The target is a thiol-disulfide isomerase/thioredoxin from Microbacteriaceae, or possibly one domain of it. The site lay along its strands, with neighbouring helices and loops at the edges. The binder was a nanobody, numbered here sequentially along the chain, as is the target. All structures and binding effects below were predicted by computer, not measured in a laboratory.

Target sequence: MTNETTSSGRTGATASGAIENDTTSAESQPTVLFFSSSFCDPCATARNTLDQVSKLVSHVRYAELDVARHSDEAERAGIVSTPTIVIVAANGDEIFRAQGAPTVNQMLVALAKAV

Starting nanobody: QVQLQESGGGLVQAGGSLRLSCAASGGVSSIQSMAWFRQAPGKAREFAAGIFVNLGITDYEDSVKGRFTISRDNAKNTMYLQMNSLKPEDTAVYYCAASTRKGLRLLNGEDSYDYWGKGTQVTVSS

Here is the predicted structure of the unmutated complex.
């Protein structure tokens, strides 16, 4: 299918070009997914780490997903243990994964790649 | 401050359907998650359904899974709970709740939410 109605096909038509930098704050942000479970002693440590990180990095979305309650999400992400932390960039690509409780510094370094 | 207003409650026969609405106002762009909780007479308030705003990830208590559907219209800042196949045990006051906190929050945790509506009564007759 030819695209003669877009920014191109403008011989004598409007020269629209720059209508491409739409960002919505929610859809253009990286997301930290924290996969947890009810019987998971190290999850408290990971949660505390991510709480601290969230106060330092505010343009990132954070969600805690209990693997029993979010089994479809956990399966799609290949979660095999808890805690597992996954960072998904704004474009949907996974850019970081850790099993266990990373440090605040490890999380900050990982998030710097996403923003 | 976020303000929440529930509507859509009422009396319905077992097997029937209702759709609850929760309109949010005041600081709505800061809302990170929303949920419905319910409290039956003489019981503790319990989670029914929740949603991470803009992620579209939802959670349901087992007793309502498959019968209730939570959704949100971000343009109207309104959350809905479609309740089908209603049973007498669904009789409760249903509360809308919202969180504006940026940190980690479980959808099903009552402590996850800072803002609460006044509730709307749902009564299911047998």
């Amino acid at each position: 299918m030819t695209n003669e109605t877009t920014s191109s096909g403008r011989t004598g038509a409007t020269a629209s070009g720059a209508i491409e930098n739409d960002t919505t704050s929610a859809e253009s942000q990286p997301t930290v997914l924290f996969f947890s479970s009810s019987f998971c002693d190290p999850c408290a440590t990971a949660r505390n780490t991510l709480d601290q990180v969230s106060k330092l990095v505010s343009h990132v979305r954070y969600a805690e997903l209990d693997v029993a309650r979010h089994s479809d999400e956990a399966e799609r992400a290949g979660i095999v243990s808890t805690p597992t932390i996954v960072i998904v960039a704004a474009n949907g690509d996974e850019i970081f994964r850790a099993q266990g409780a990373p440090t605040v510094n490890q999380m900050l370094v990982a998030l710097a790649k996403a923003v | 401050q976020v303000q929440l207003q529930e509507s859509g409650g009422g009396l319905v026969q077992a097997g029937g359907s209702l759709r609850l609405s929760c309109a949010a106002s005041g600081g709505v762009s800061s809302i990170q998650s929303m949920a419905w909780f319910r409290q039956a007479p003489g019981k503790a308030r319990e989670f029914a359904a929740g949603i991470f705003v803009n992620l579209g990830i939802t959670d349901y208590e087992d007793s309502v899974k498959g019968r209730f559907t939570i959704s949100r219209d971000n343009a109207k800042n309104t959350m809905y709970l479609q309740m089908n196949s209603l049973k007498p045990e669904d009789t409760a006051v249903y509360y809308c709740a919202a969180s504006t906190r940026k940190g980690l929050r479980l959808l099903n945790g009552e402590d996850s939410y800072d803002y609460w509506g006044k509730g709307t009564q749902v009564t299911v007759s047998s």

At the start, the binder's CDR2 laid F52, L55 and I57 against the target's strands, while its D59 and framework E61 formed salt bridges with target R69. From CDR3, L104 nestled among target F34, R47, L50 and Y62 to E64, and R105 paired with target D51. Each mutant was made from the best design so far and compared with it.

The model said G103E greatly weakened the interface, and the edit was dropped. This CDR3 glycine had only grazed target D51, S54 and Y62, and the mutant could not be placed reliably. A glutamate may have lacked room there, or been repelled by D51.

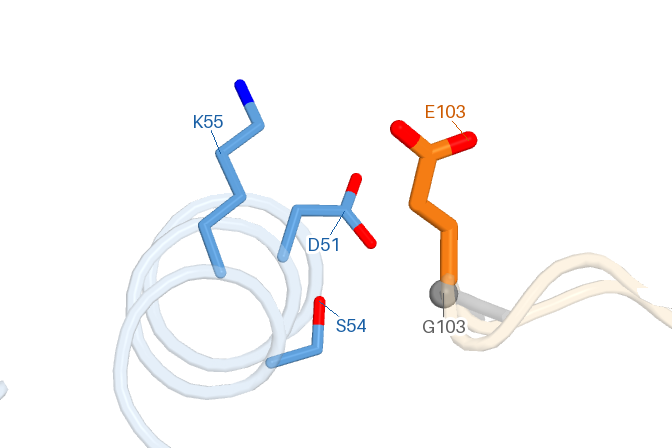
G103E by target D51, S54 and K55, with the old side chain gray, the new one orange and target residues blue. In every panel, a dashed line is a polar contact in that particular model; only those that persist from model to model count as bonds in the text.

Predicted affinity after F52Y+L106Y+N108E was sharply reduced. Binder F52 had rested on target A63 and L65, L106 on target E64, and N108 on target R69. No trustworthy pose emerged, and the loss could not be assigned to any one edit.

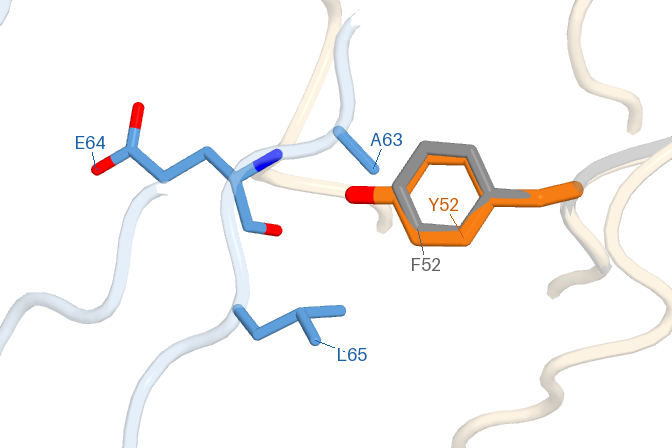
F52Y laid onto the earlier pose, with target A63, E64 and L65.

With N108D, the binder was predicted to bind far less avidly. An acid beside target R69 looks like a ready salt bridge, yet the model found no dependable pose. The contacts do not explain why, but a nearby opposite charge evidently did not guarantee a gain.

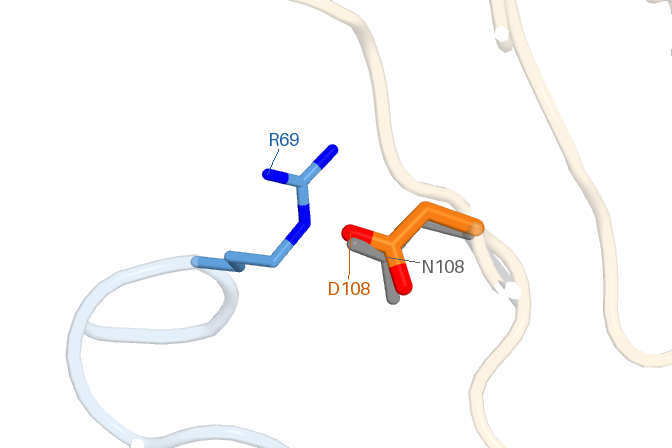
N108D laid onto the earlier pose, with target R69.

Modelled binding under T58R+D59F+L106N was severely impaired, with no settled pose. Binder T58 had just brushed target H70. Phenylalanine could not keep D59's salt bridge to target R69, and asparagine made the side chain lying on target E64 polar. Any of the edits could have contributed.

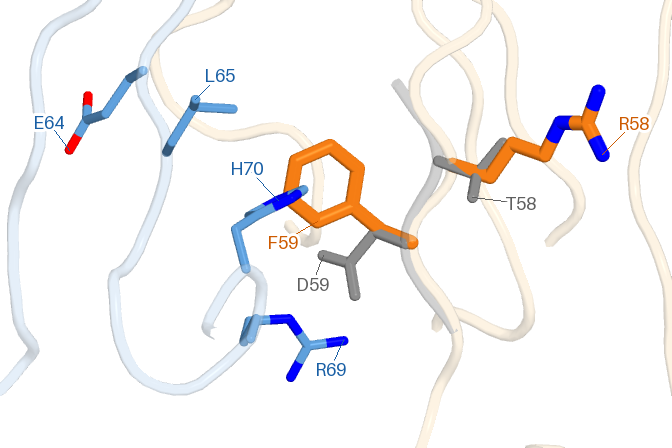
D59F and T58R laid onto the earlier pose, with target E64, L65, R69 and H70.

The model said I57F+T58I+D59G weakened the interface drastically and left the pose uncertain. These CDR2 edits enlarged the side chain on target L65, removed a hydroxyl near target H70 and again took away the acid facing target R69.

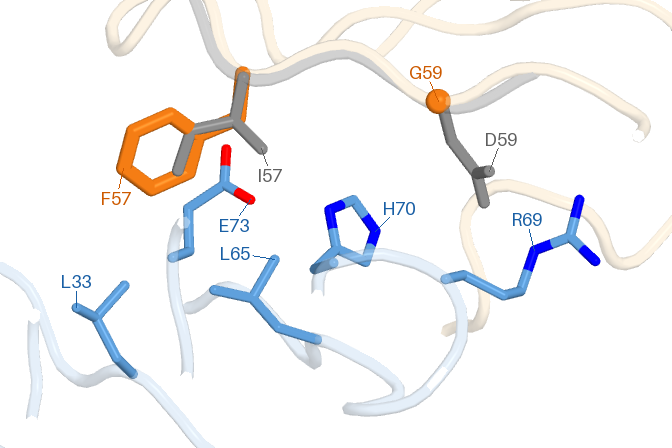
I57F and D59G laid onto the earlier pose, with target L33, L65, R69, H70 and E73.

Computed affinity after I57L was reduced. Leucine still lay against target L65, but the pose shifted. The two side chains are equal in size and similarly hydrophobic, so isoleucine's branching close to the backbone probably suited this surface better.

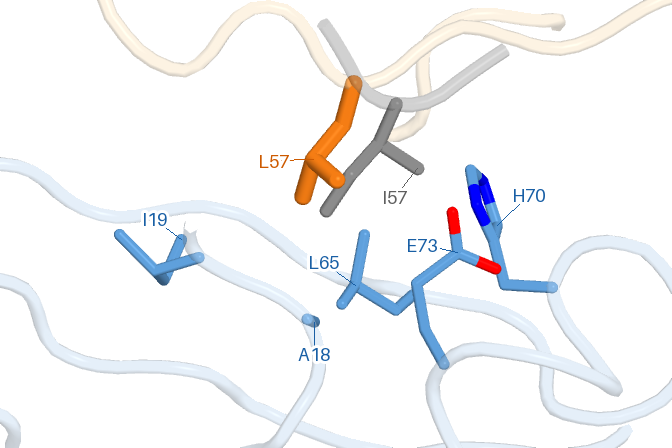
I57L with target A18, I19, L65, H70 and E73.

With F52M+N54Q+L104Y, the binder was expected to bind much less avidly, and no credible pose remained. The edits removed the ring on target A63 and L65, lengthened the side chain by target A26, and put a bulky phenol in place of the well-surrounded L104. Crowding there was plausible but was not tested separately.

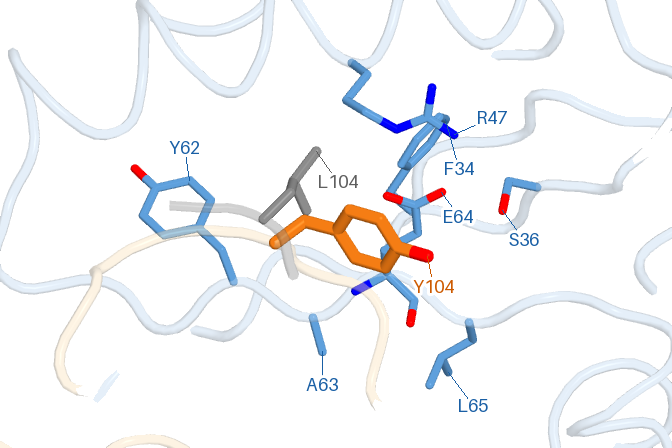
L104Y laid onto the earlier pose, with target F34, S36, R47 and Y62 to L65.

Predicted binding under D59H was badly impaired, and the model could not position the mutant with confidence. Here position 59 changed alone. Histidine is bulkier than aspartate and carries no negative charge, which suggested that the salt bridge to target R69 mattered.

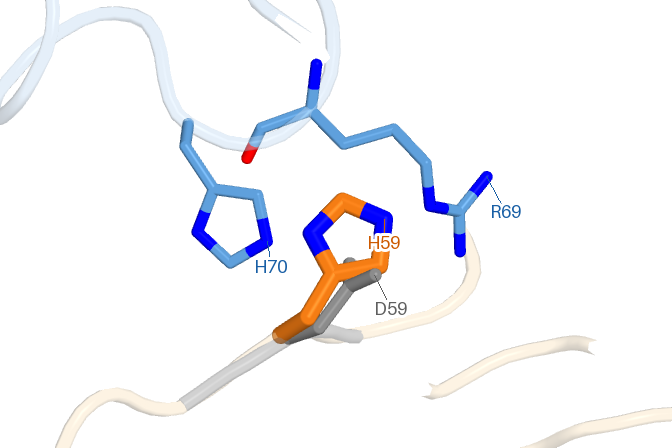
D59H laid onto the earlier pose, with target R69 and H70.

The model said L106F weakened the interface. This CDR3 leucine had leaned on target E64, and its replacement gave no reliable pose. An aromatic ring may have been too large for the space.

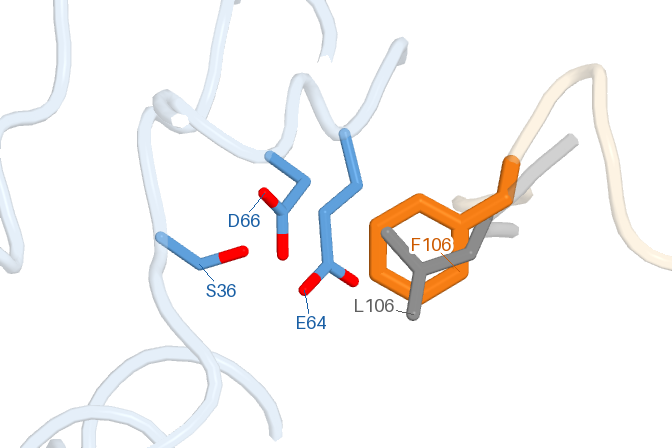
L106F with target S36, E64 and D66.

Predicted affinity after L106V was improved, and this mutant became the best design so far. Valine kept the contact with target E64. Set beside the phenylalanine result, this suggested that a compact, nonpolar side chain fitted best against the strand.

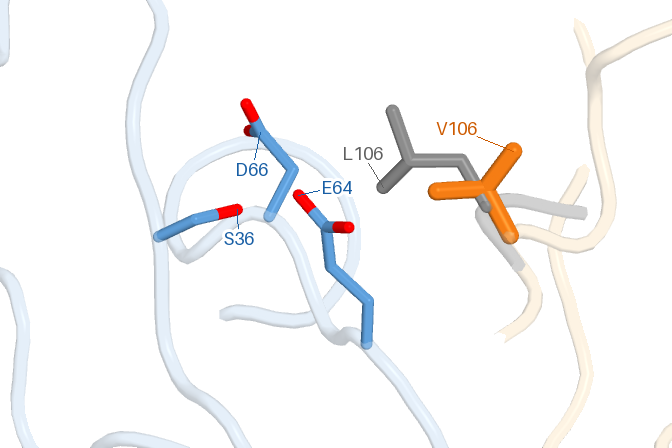
L106V with target S36, E64 and D66.

With N54G+R105I+N108Y, the binder was predicted to bind more avidly, and all three edits were carried forward. The pose shifted. Binder N54 had by now been resting on target E27, which glycine only skimmed, and Y108 took over the contact with target R69. R105 had made a backbone-to-backbone hydrogen bond with target E64, and I105 extended this pairing to target Y62. Isoleucine favors an extended backbone, which may have helped, though no edit was isolated. Elsewhere, binder Q32 came to lie on target R61, and the V53 backbone hydrogen-bonded to that arginine.

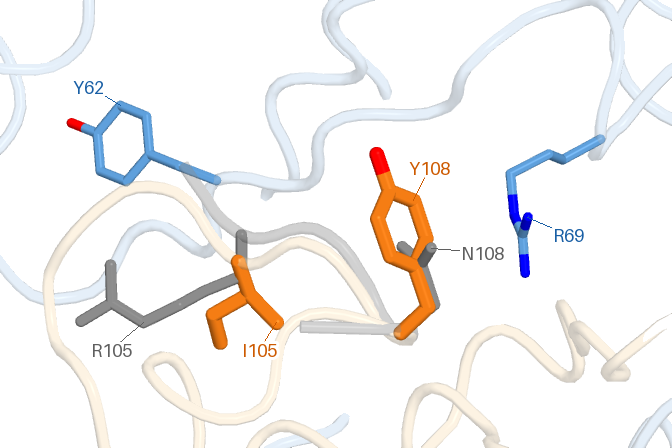
R105I and N108Y, the old binder laid onto the new pose, with target Y62 and R69.

Modelled binding under Q32N+L55V+G109L was improved, making this the best design so far. In CDR1, the shorter N32 stayed against target R61 and added a hydrogen bond to it. Binder V55 kept target T31 but let go of R61, and position 109 made no lasting contact before or after. As the pose shifted, binder V53 exchanged its backbone hydrogen bond to R61 for packing, and I57 reached target L33. The credit belonged to the edits as a set.

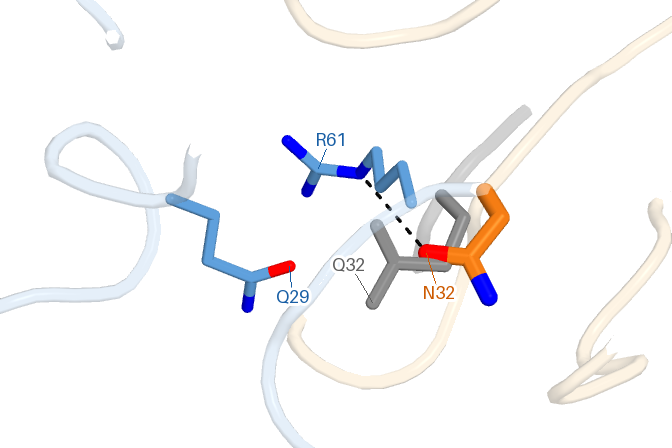
Q32N with target Q29 and R61.

The model said F52Y left the interface about as strong as before, and the edit was not kept. The ring still covered target A63 and L65, and tyrosine added a hydrogen bond to the backbone of target E64. That bond may only have repaid the cost of pulling a hydroxyl out of water.

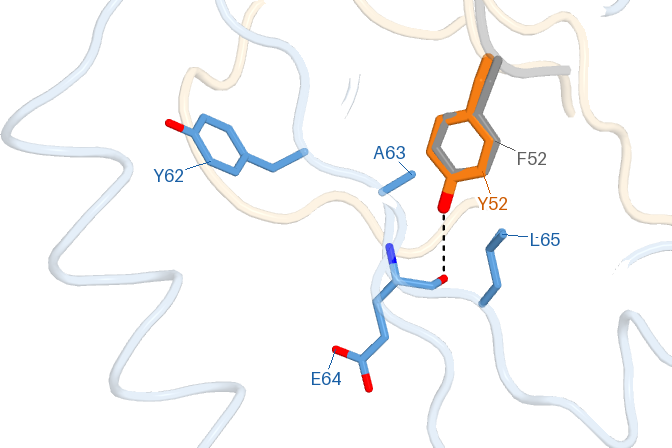
F52Y with target Y62, A63, E64 and L65.

Computed affinity after S29V+V53A+G54L was reduced. Binder V29 found target D22, and L54 settled on target E27 and R61, both replacing only glancing contacts. However, A53 lost valine's hold on R61. That loss, or the loss of glycine's flexibility, may have outweighed the new packing.

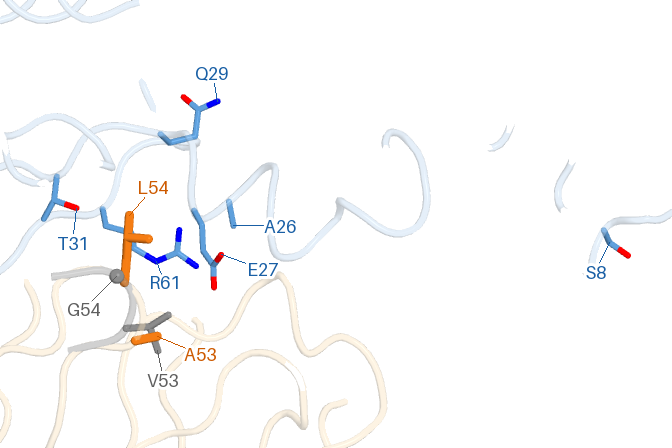
G54L and V53A with target S8, A26, E27, Q29, T31 and R61.

With T58I+L104I+Y108S, the binder was expected to bind much as before, and the best design so far stood. Position 58 remained marginal, near target H70 and E73. Binder I104 kept target R47, L50 and E64 but lost F34 and Y62, while S108 scarcely reached target R69. The pose shifted, and binder F52 left target L65. The contacts do not explain why these losses cost so little.

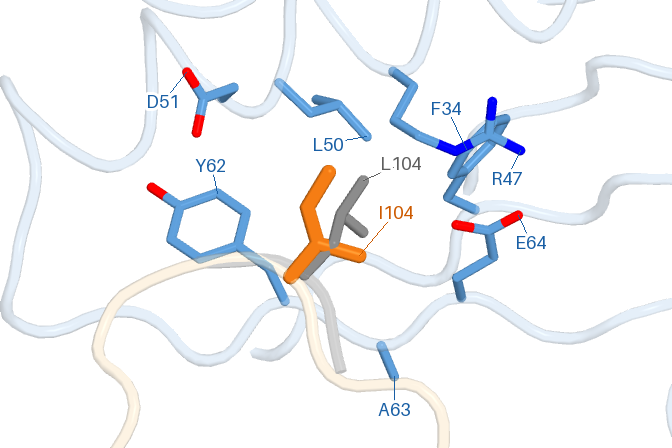
L104I with target F34, R47, L50, D51, Y62, A63 and E64.

Predicted binding under N32L+D59G+Y108I was greatly impaired. The binder adopted a different pose, in which none of the edited residues held a stable contact. Leucine could not reproduce N32's side-chain hydrogen bond to target R61, and the edits at 59 and 108 gave up the grip on target R69. Losing both arginines together was a likely cause.

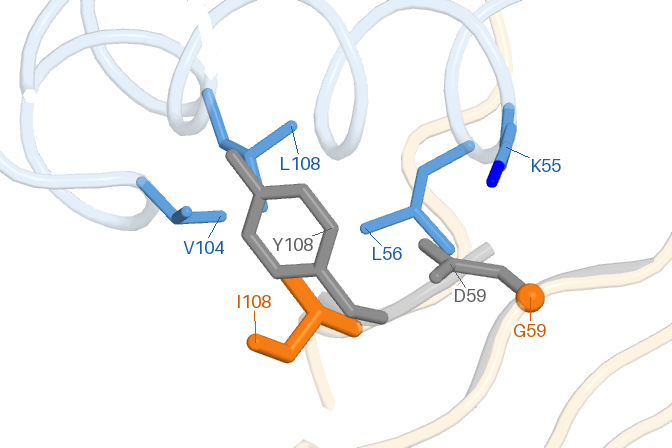
Y108I and D59G, the old binder laid onto the new pose, with target K55, L56, V104 and L108.

The model said S29D+G103S+I105A weakened the interface severely. Binder D29 and S103 made only faint contacts, the first with target R61 and the second with target D51, S54 and Y62. Binder A105 kept the backbone pairing with target E64 but lost it with Y62. N32 also came off target R61, although the binder's K102 backbone gained a hydrogen bond to target S54. A disturbed CDR3 backbone could account for the decline.

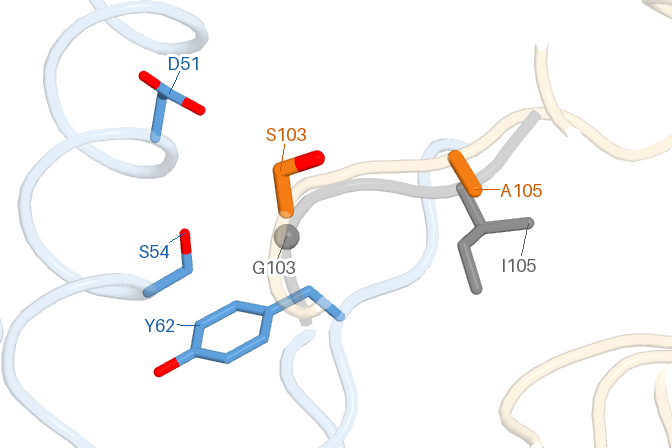
I105A and G103S with target D51, S54 and Y62.

Predicted affinity after I57F+D59N+I105V was reduced. Binder F57 covered target L33, L65 and E73 as isoleucine had, and V105 preserved the backbone pairing. The pose shifted, bringing binder V55 onto target L33. N59 stayed on target H70 and hydrogen-bonded to R69, including its backbone, but the salt bridge was gone. The missing charge was a reasonable suspect, though not a proven one.

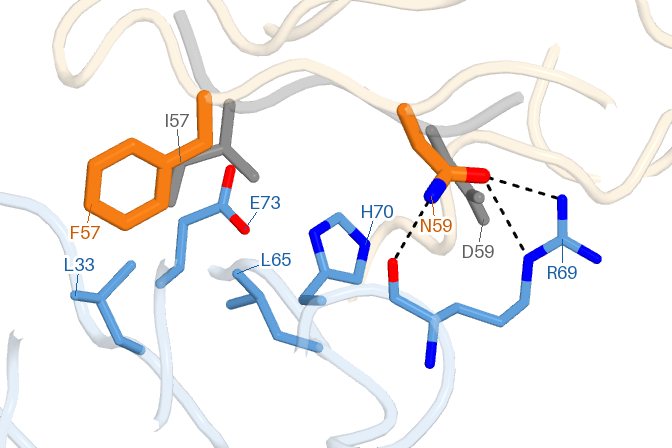
I57F and D59N with target L33, L65, R69, H70 and E73.

The best design overall carried Q32N+N54G+L55V+R105I+V106 in place of the original leucine (L106V), together with N108Y+G109L. It was predicted to bind far better than the starting nanobody, through a confidently modelled interface.

Final nanobody: QVQLQESGGGLVQAGGSLRLSCAASGGVSSINSMAWFRQAPGKAREFAAGIFVGVGITDYEDSVKGRFTISRDNAKNTMYLQMNSLKPEDTAVYYCAASTRKGLIVLYLEDSYDYWGKGTQVTVSS

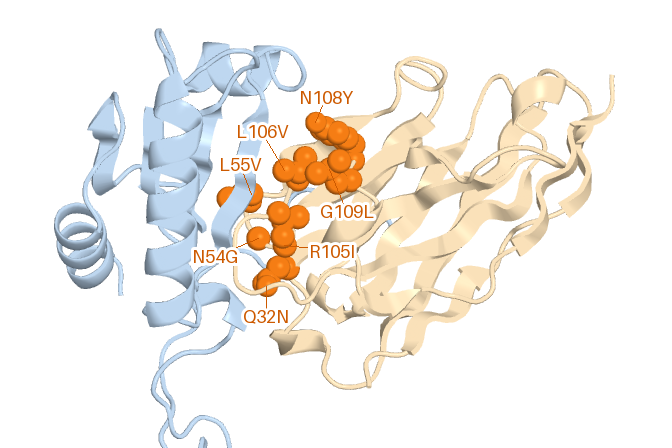
The final complex, target pale blue and binder pale orange, with side chains that differ from the start as orange spheres.

Against this target, the predictions favored hydrophobic cover along the strands: an aromatic ring at binder 52 over target A63 and L65, valine at 55 on target T31, and isoleucine at 57 over target L33, L65 and E73. In CDR3, they favored leucine at 104 among target F34, R47, L50, Y62 and E64, although isoleucine was tolerated alongside other edits. Beside it, the best design had isoleucine at 105, pairing its backbone with target Y62 and E64, and a compact valine at 106.

The target's R61 and R69 flanked this core. At R61, the favored design used a hydrogen-bonding asparagine at binder 32 and valine at 53. At R69, it used aspartate at 59 and tyrosine at 108, the latter apparently less essential. The predictions argued against replacing D59 or I57, giving glycine 103 a side chain, placing an aromatic ring at 106, or putting an acid at 108, although several of the mutants behind this advice carried more than one edit.